Biochemist: Our target is a protein adenylyltransferase, or possibly one domain of it: MTLAIEIPKNMIREFCKRNGIKKLSVFGSVLRKDFNSESDVDILVEFDDDAKPGFFRLMSMQDELSKMLGRNVDLRTPNDLSRYFREDVISKAVVQYVEG

The starting design is a minibinder of 92 residues: MKIREALKNPAFRKAYKQFAKLYKKYKGKPKKMKRLVLKMAIFYYYNFVLGNEGEFDDSVLFNKSYEDFSEKTKKKVDKRAEEFVKVIEESQ

A model of the two together, with the target as the first chain:
């Protein structure tokens, strides 16, 4: 699937390694045809077991990703997702980085 | 306890200042603003109203989703969101 935006893979890889992220994915409207110049980029991150960032660090990561992509980023973790939709969102998300 | 009384606690005041900076940054971004206000309210509710005394650890928000709360808890969180916004806007 070709995304409507360019994801800078090397910058994403360095960002994830620096922040203890084991998996980073895009989801939501960026995967759909109704994505436009006003749409946020929804990003799902899963952290290494020993990385437990607080809310303010997550917001700093969100700002950094927004600058990197030139778009407003909406950064989420699996636990930020409603338990009723969590599995569906994760299964449809498109992986951009996985450690290993 | 009201947010203005909680601001006498240095740890809560530190977190409040960070929320207030984000509130100012997210003006004009209604989706981000709504989520921020809810996170602020959940942070205040769990760390202060429910008696998580001492350290106001923002990691408490890591595993909380507003959509998962009971309607009773949502009403309490919503009340705190209104109080938080009022205090921030009065201090602008």
């Amino acid at each position: 699937m070709t995304l409507a935006i360019e994801i800078p893979k090397n910058m994403i890889r360095e960002f994830c390694k620096r922040n203890g992220i084991k998996k980073l994915s895009v989801f939501g409207s960026v995967l759909r045809k109704d994505f436009n110049s006003e749409s946020d980029v929804d990003i799902l991150v899963e952290f290494d077991d020993d990385a437990k960032p607080g809310f303010f660090r997550l917001m700093s990561m969100q700002d950094e990703l927004s600058k990197m992509l030139g778009r407003n980023v909406d950064l989420r973790t699996p636990n930020d997702l409603s338990r009723y939709f969590r599995e569906d969102v994760i299964s449809k998300a498109v992986v951009q980085y996985v450690e290993g | 306890m009201k947010i203005r009384e909680a601001l006498k606690n240095p740890a809560f005041r530190k977190a409040y200042k960070q929320f207030a900076k984000l509130y100012k940054k997210y003006k004009g971004k209604p989706k981000k603003m709504k989520r921020l206000v809810l996170k602020m309210a959940i942070f205040y509710y769990y760390n202060f109203v429910l008696g998580n005394e001492g350290e106001f650890d923002d990691s408490v928000l890591f595993n909380k989703s507003y959509e998962d709360f009971s309607e009773k808890t949502k009403k309490k969180v919503d009340k705190r969101a209104e109080e938080f916004v009022k205090v921030i806007e009065e201090s602008q």

What does the site look like?

Structural biologist: The target presents a hydrophobic helical patch of Phe55, Phe56 and Met59. Around it lie polar and charged groups, including Gln62, Asp63, Asp74 and Arg76, and the stretch from Asn79 to Arg86. The binder faces these with helices 2, 3 and 4 and the loop that follows. Every structure and binding outcome here is computed, and none has been measured.

Biochemist: Let's compare each binder mutant with the best design so far, the incumbent. Is Asp58Thr a predicted improvement?

Structural biologist: No, it's a predicted step backward. Asp58, in binder helix 4, sits against target Gly54, Phe55 and Phe56 and hydrogen-bonds to the backbone of those phenylalanines. The mutant cannot be placed reliably. A carboxylate suits the exposed amides at the start of a helix, and threonine probably cannot cap them as well.

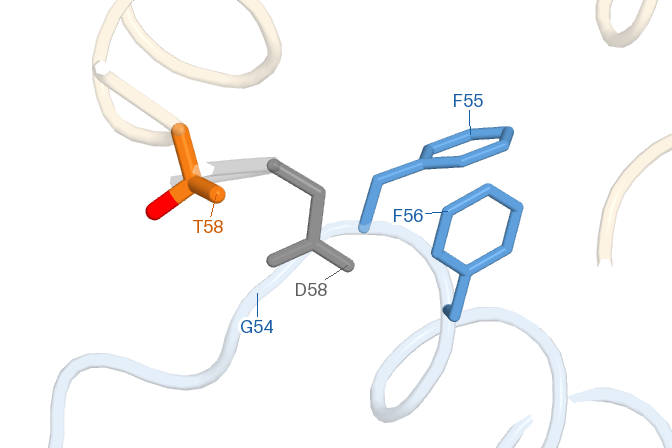
Asp58Thr, with the old side chain gray, the new one orange, and target Gly54, Phe55 and Phe56 blue. Dashes in these pictures mark polar contacts in a single prediction; the discussion ignores those that don't recur across predictions.

Biochemist: Quick check on Phe62Met: gain, loss, or wash?

Structural biologist: A predicted gain, and it becomes the incumbent. In helix 4, phenylalanine rests on target Phe47 and Pro53, whereas methionine reaches Gly54, Phe55 and Leu58. Its flexible chain may fit the hydrophobic patch better than a rigid ring. Binder Arg35 also gains a salt bridge to target Asp80.

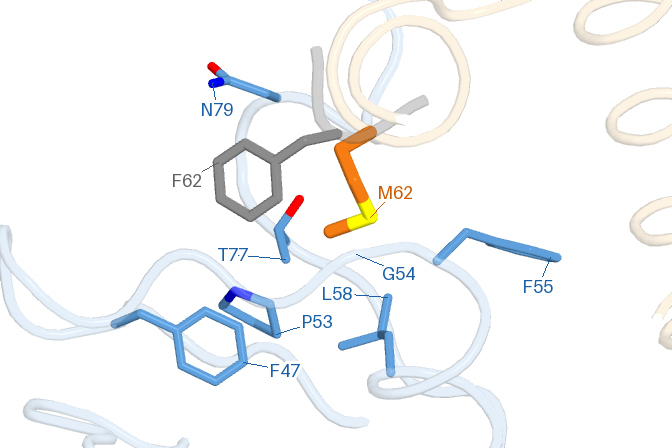
Phe62Met among target Phe47, Pro53, Gly54, Phe55 and Leu58.

Biochemist: What is the expected outcome of Leu61Phe with Ser65Arg?

Structural biologist: Probably unchanged binding, so neither is kept. Position 61 in helix 4 loses its contact with target Phe55. In the binder loop, Ser65 only grazes the target, while arginine lies against target Asp80 and Leu81 but approaches the positive Arg83. These effects may cancel.

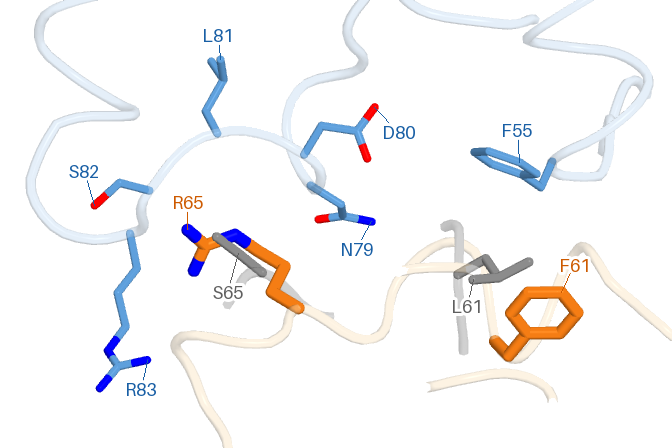
Leu61Phe and Ser65Arg with target Phe55, Asp80, Leu81 and Arg83.

Biochemist: Does Lys31Arg with Ser65Asn improve on the incumbent?

Structural biologist: Yes, predicted binding improves, and both are carried forward. Lys31 in helix 3 pairs with target Asp42 and Asp74; arginine's broader charged group takes in Asp40 too. Asn65 turns a glancing contact into hydrogen bonds with the backbone of target Asn79, Asp80 and Leu81. Binder Asp68 also switches its salt bridge from target Arg83 to Arg86. Either replacement, or both, could be responsible.

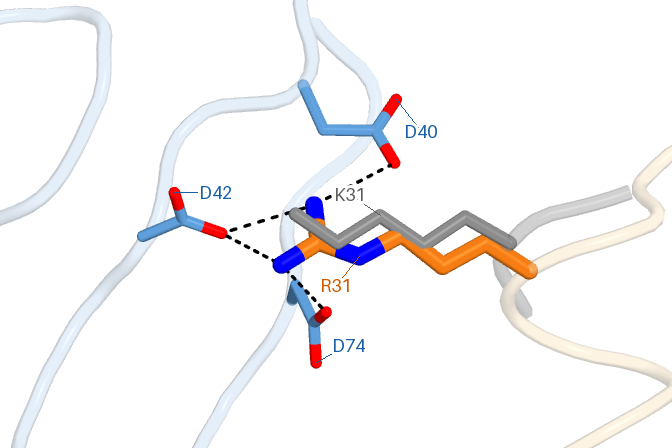
Lys31Arg beside target Asp40, Asp42 and Asp74.

Biochemist: Tyr26Phe with Asn65Asp: gain, loss, or wash?

Structural biologist: A predicted loss. Without its hydroxyl, position 26 in helix 2 trades hydrogen bonds to target Gln62 and Asp63 for contact with Met59. Asp65 merely brushes target Asn79, perhaps because it lacks asparagine's hydrogen-bond donor. Both replacements remove polar contacts, so I cannot apportion the blame.

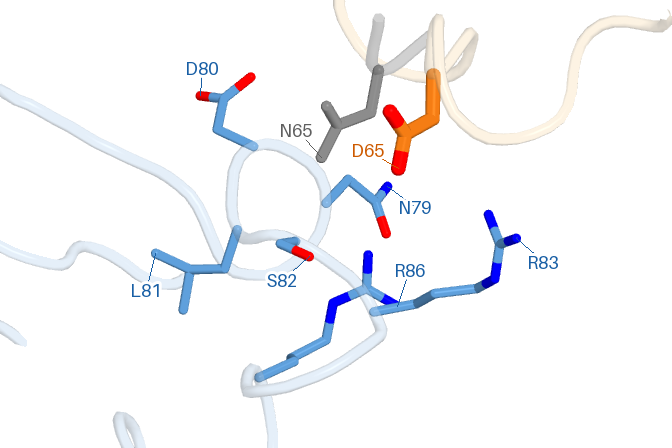
Asn65Asp near target Asn79, Asp80 and Leu81.

Biochemist: What should we expect from Ala15Val with Glu53Thr?

Structural biologist: Binding is expected to stay about level, and the incumbent stands. Valine in helix 2 makes fuller contact with target Phe56 than alanine does, without evident benefit. Binder loop position 53 has no lasting contact either way.

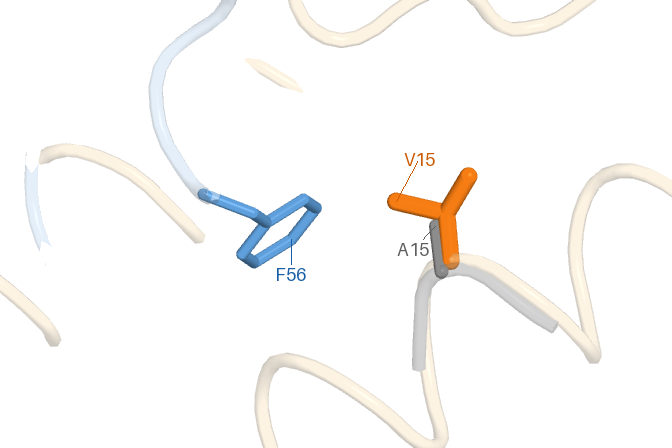
Ala15Val beside target Phe56.

Biochemist: Is Met62Phe with Asn65Ser an improvement?

Structural biologist: No, it's a large predicted step backward. Both restore starting residues. Phe62 leaves target Gly54, Phe55 and Leu58 for Phe47, Pro53 and Thr77, though its backbone still bonds to Asn79. Ser65 gives up asparagine's hydrogen bonds to the target backbone. That agrees with the earlier gains, without separating the two effects.

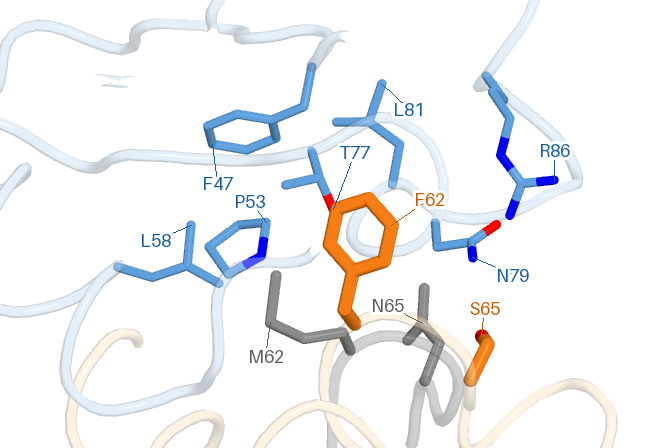
Met62Phe and Asn65Ser with target Phe47, Pro53, Leu58, Thr77 and Asn79.

Biochemist: And Val60Ile: gain, loss, or wash?

Structural biologist: A predicted wash, so valine stays. Although it is in helix 4, neither side chain engages the target steadily, so the extra carbon presumably has little to offer.

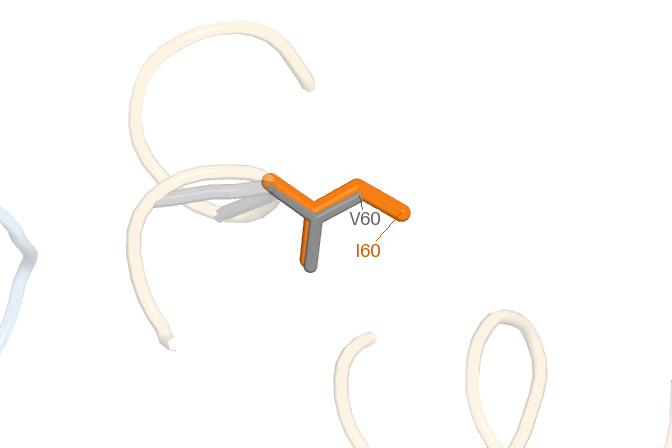
Val60Ile, with no target residue near enough to draw.

Biochemist: What is the expected outcome of Arg31Ile with Leu36Trp?

Structural biologist: Probably much weaker binding, as modelled. Isoleucine forfeits the salt bridges to target Asp40, Asp42 and Asp74. Also in helix 3, Trp36 keeps leucine's contact with target Phe55 and adds Met59 and Gln62, but the binder shifts and its Lys25 loses target Asp63. Lost charge, added bulk, or both could be at fault.

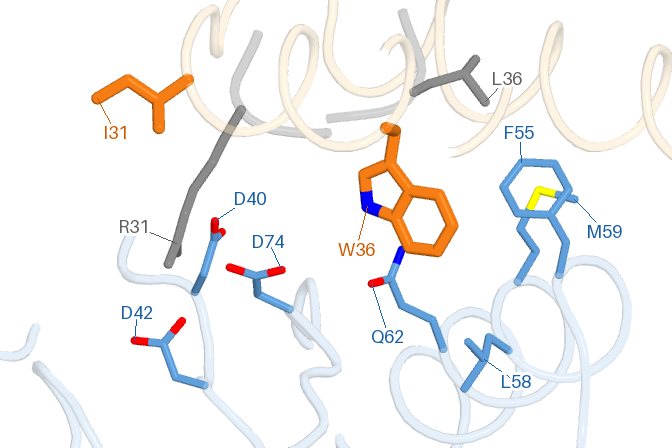
Arg31Ile and Leu36Trp with target Asp40, Asp42, Phe55, Met59, Gln62 and Asp74.

Biochemist: Does Met62Tyr with Asn65Thr beat the incumbent?

Structural biologist: No, it is predicted to be far worse. Tyr62 meets target Phe47, Lys52 and Thr77, missing methionine's patch much as phenylalanine does. Thr65 retains a hydrogen bond to the backbone of target Asn79, but loses Asp80 and Leu81. Rings seem ill suited to position 62, though threonine may share the cost.

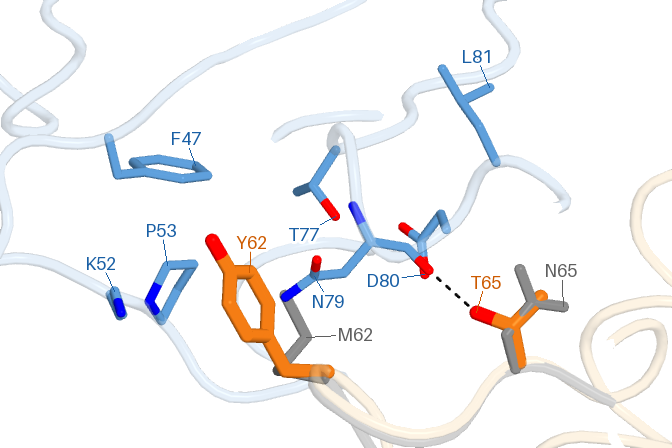
Met62Tyr and Asn65Thr with target Phe47, Lys52, Thr77 and Asn79.

Biochemist: Lys25Arg with Arg35Val: gain, loss, or wash?

Structural biologist: A large predicted loss. Position 25 in helix 2 keeps its salt bridge to target Asp63. Arg35 in helix 3, however, bridges target Asp74 and Asp80, hydrogen-bonds to Gln62 and the Leu75 backbone, and lies against Arg76. Valine does none of this, and binder Arg31 also loses target Asp40 and Asp42. I suspect Arg35Val, although it isn't isolated here.

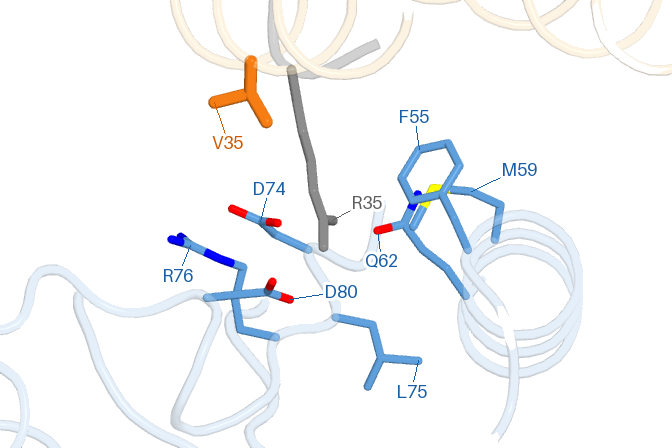
Arg35Val among target Gln62, Asp74, Leu75, Arg76 and Asp80.

Biochemist: What is expected of Ser59Thr?

Structural biologist: Little change in predicted binding, so it isn't kept. Threonine in helix 4 settles against target Gly54, which serine only skims, while binder Asp68 loses a hydrogen bond to the backbone of target Arg83.

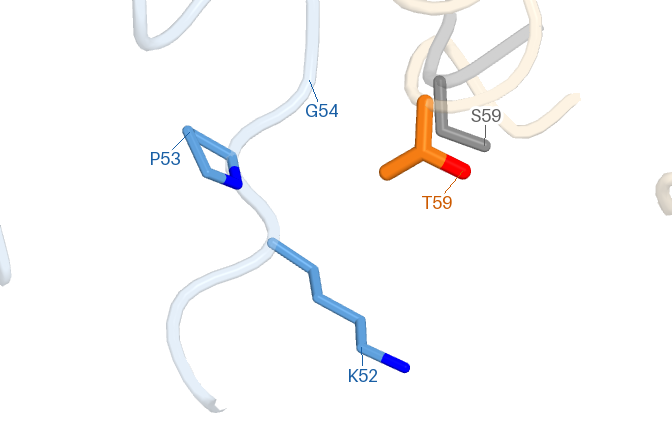
Ser59Thr near target Lys52, Pro53 and Gly54.

Biochemist: Is Arg35Asp an improvement over the incumbent?

Structural biologist: No, the prediction is a step backward. Aspartate turns a like-charge approach to target Arg76 into a salt bridge, but abandons arginine's other partners, and binder Arg31 again loses target Asp40 and Asp42. The surrounding acidic surface apparently matters more than that one positive neighbor.

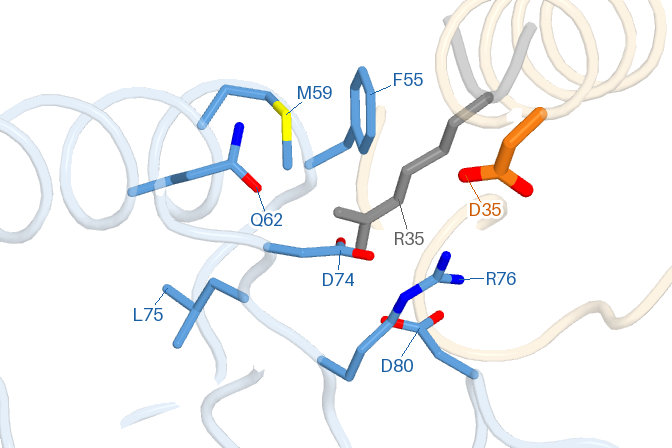
Arg35Asp among target Gln62, Asp74, Arg76 and Asp80.

Biochemist: Quick check on Gln18Trp with Lys32Glu: gain, loss, or wash?

Structural biologist: A large predicted loss, with the binder repositioned. In helix 2, Gln18 touches target Phe56, and tryptophan adds Met59 and Ser60. In helix 3, Lys32 rests on target Gln62 and hydrogen-bonds to the Val73 backbone; glutamate instead sits near Asp40. Repulsion is plausible, but this pair alone cannot establish the cause.

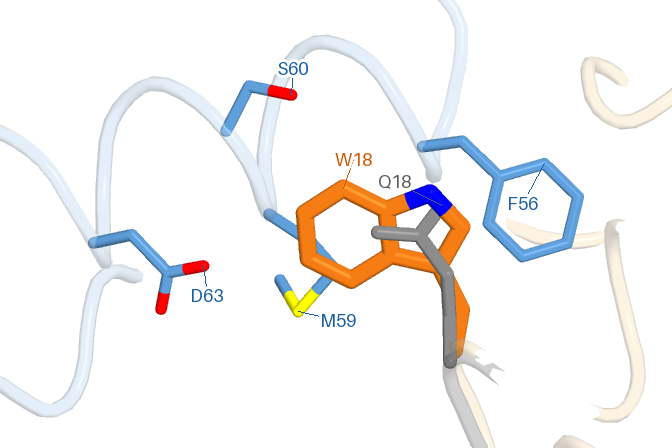
Gln18Trp with target Phe56, Met59, Ser60 and Asp63, the old binder overlaid on the new pose.

Biochemist: What is the expected outcome of Leu61Lys?

Structural biologist: Sharply diminished binding is predicted. Leu61 lies against target Phe55, and the mutant has no trustworthy placement from which to read contacts. Putting a charge against that hydrophobic patch is probably costly, since the earlier mutant carrying nonpolar Phe61 holds level.

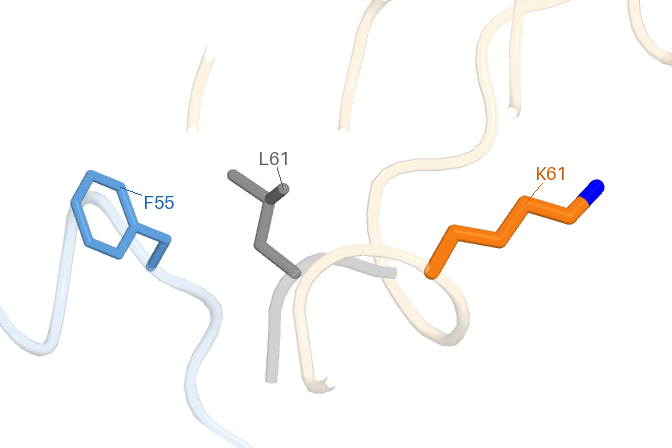
Leu61Lys beside target Phe55, the mutant overlaid on the earlier design's pose.

Biochemist: Does Gln18Trp alone improve on the incumbent?

Structural biologist: No, it's predicted to be on par, so glutamine stays. Tryptophan extends from target Phe56 to Phe55, Met59 and Asp63, but the binder shifts, and its Phe19 and Leu22 lose target Phe56. New packing seems to replace old. This also implicates Lys32Glu in the earlier loss, at least alongside Trp18.

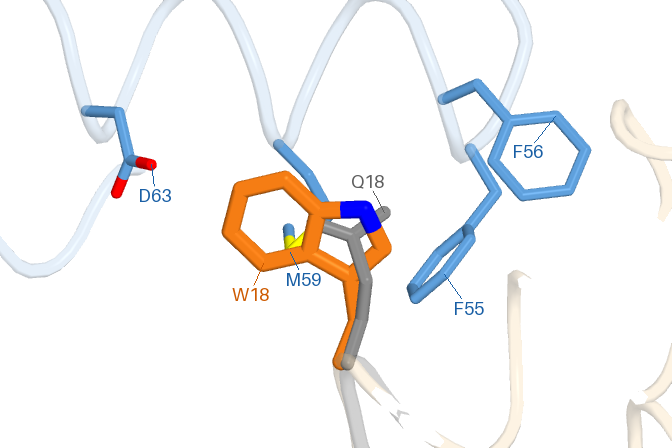
Gln18Trp with target Phe55, Phe56, Met59 and Asp63, the old binder overlaid on the new pose.

Biochemist: Which design comes out best overall?

Structural biologist: The one carrying Lys31Arg, Phe62Met and Ser65Asn. It is predicted to bind far better than the start, with a confidently modelled interface: MKIREALKNPAFRKAYKQFAKLYKKYKGKPRKMKRLVLKMAIFYYYNFVLGNEGEFDDSVLMNKNYEDFSEKTKKKVDKRAEEFVKVIEESQ

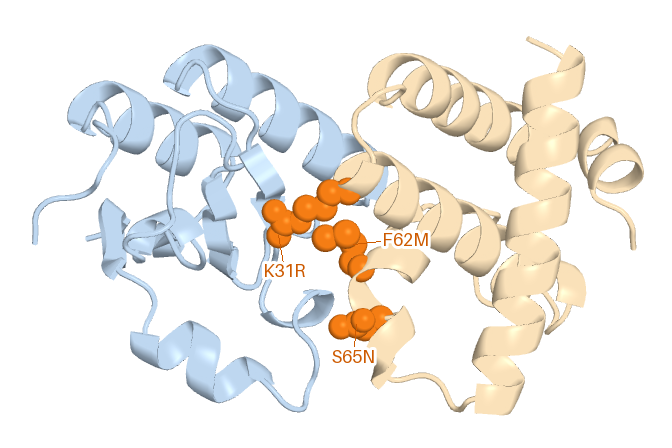
The final complex, with the target pale blue, the binder pale orange, and side chains that differ from the start as orange spheres.

Biochemist: So what does this target want from a binder?

Structural biologist: The predictions favor nonpolar cover for target Phe55, Phe56, Leu58 and Met59, supplied by binder Phe19, Leu22, Leu36, Leu61 and a flexible Met62, with Asp58 bonding to the backbone at the start of the target helix. They favor long, positive side chains on helix 3, where Arg31, Lys32, Arg35 and Lys39 face a largely acidic surface. At the rim, the best design pairs binder Lys25 and Tyr26 with target Asp63, and binder Asn65 with the target backbone from Asn79 to Leu81, although these positions are changed only alongside others.

They disfavor threonine at binder position 58, lysine at 61, aromatic rings at 62, and removing or reversing the positive charges at 31, 32 and 35. Extra bulk at 15, 18, 59 or 60 brings no predicted benefit, even where it adds contact.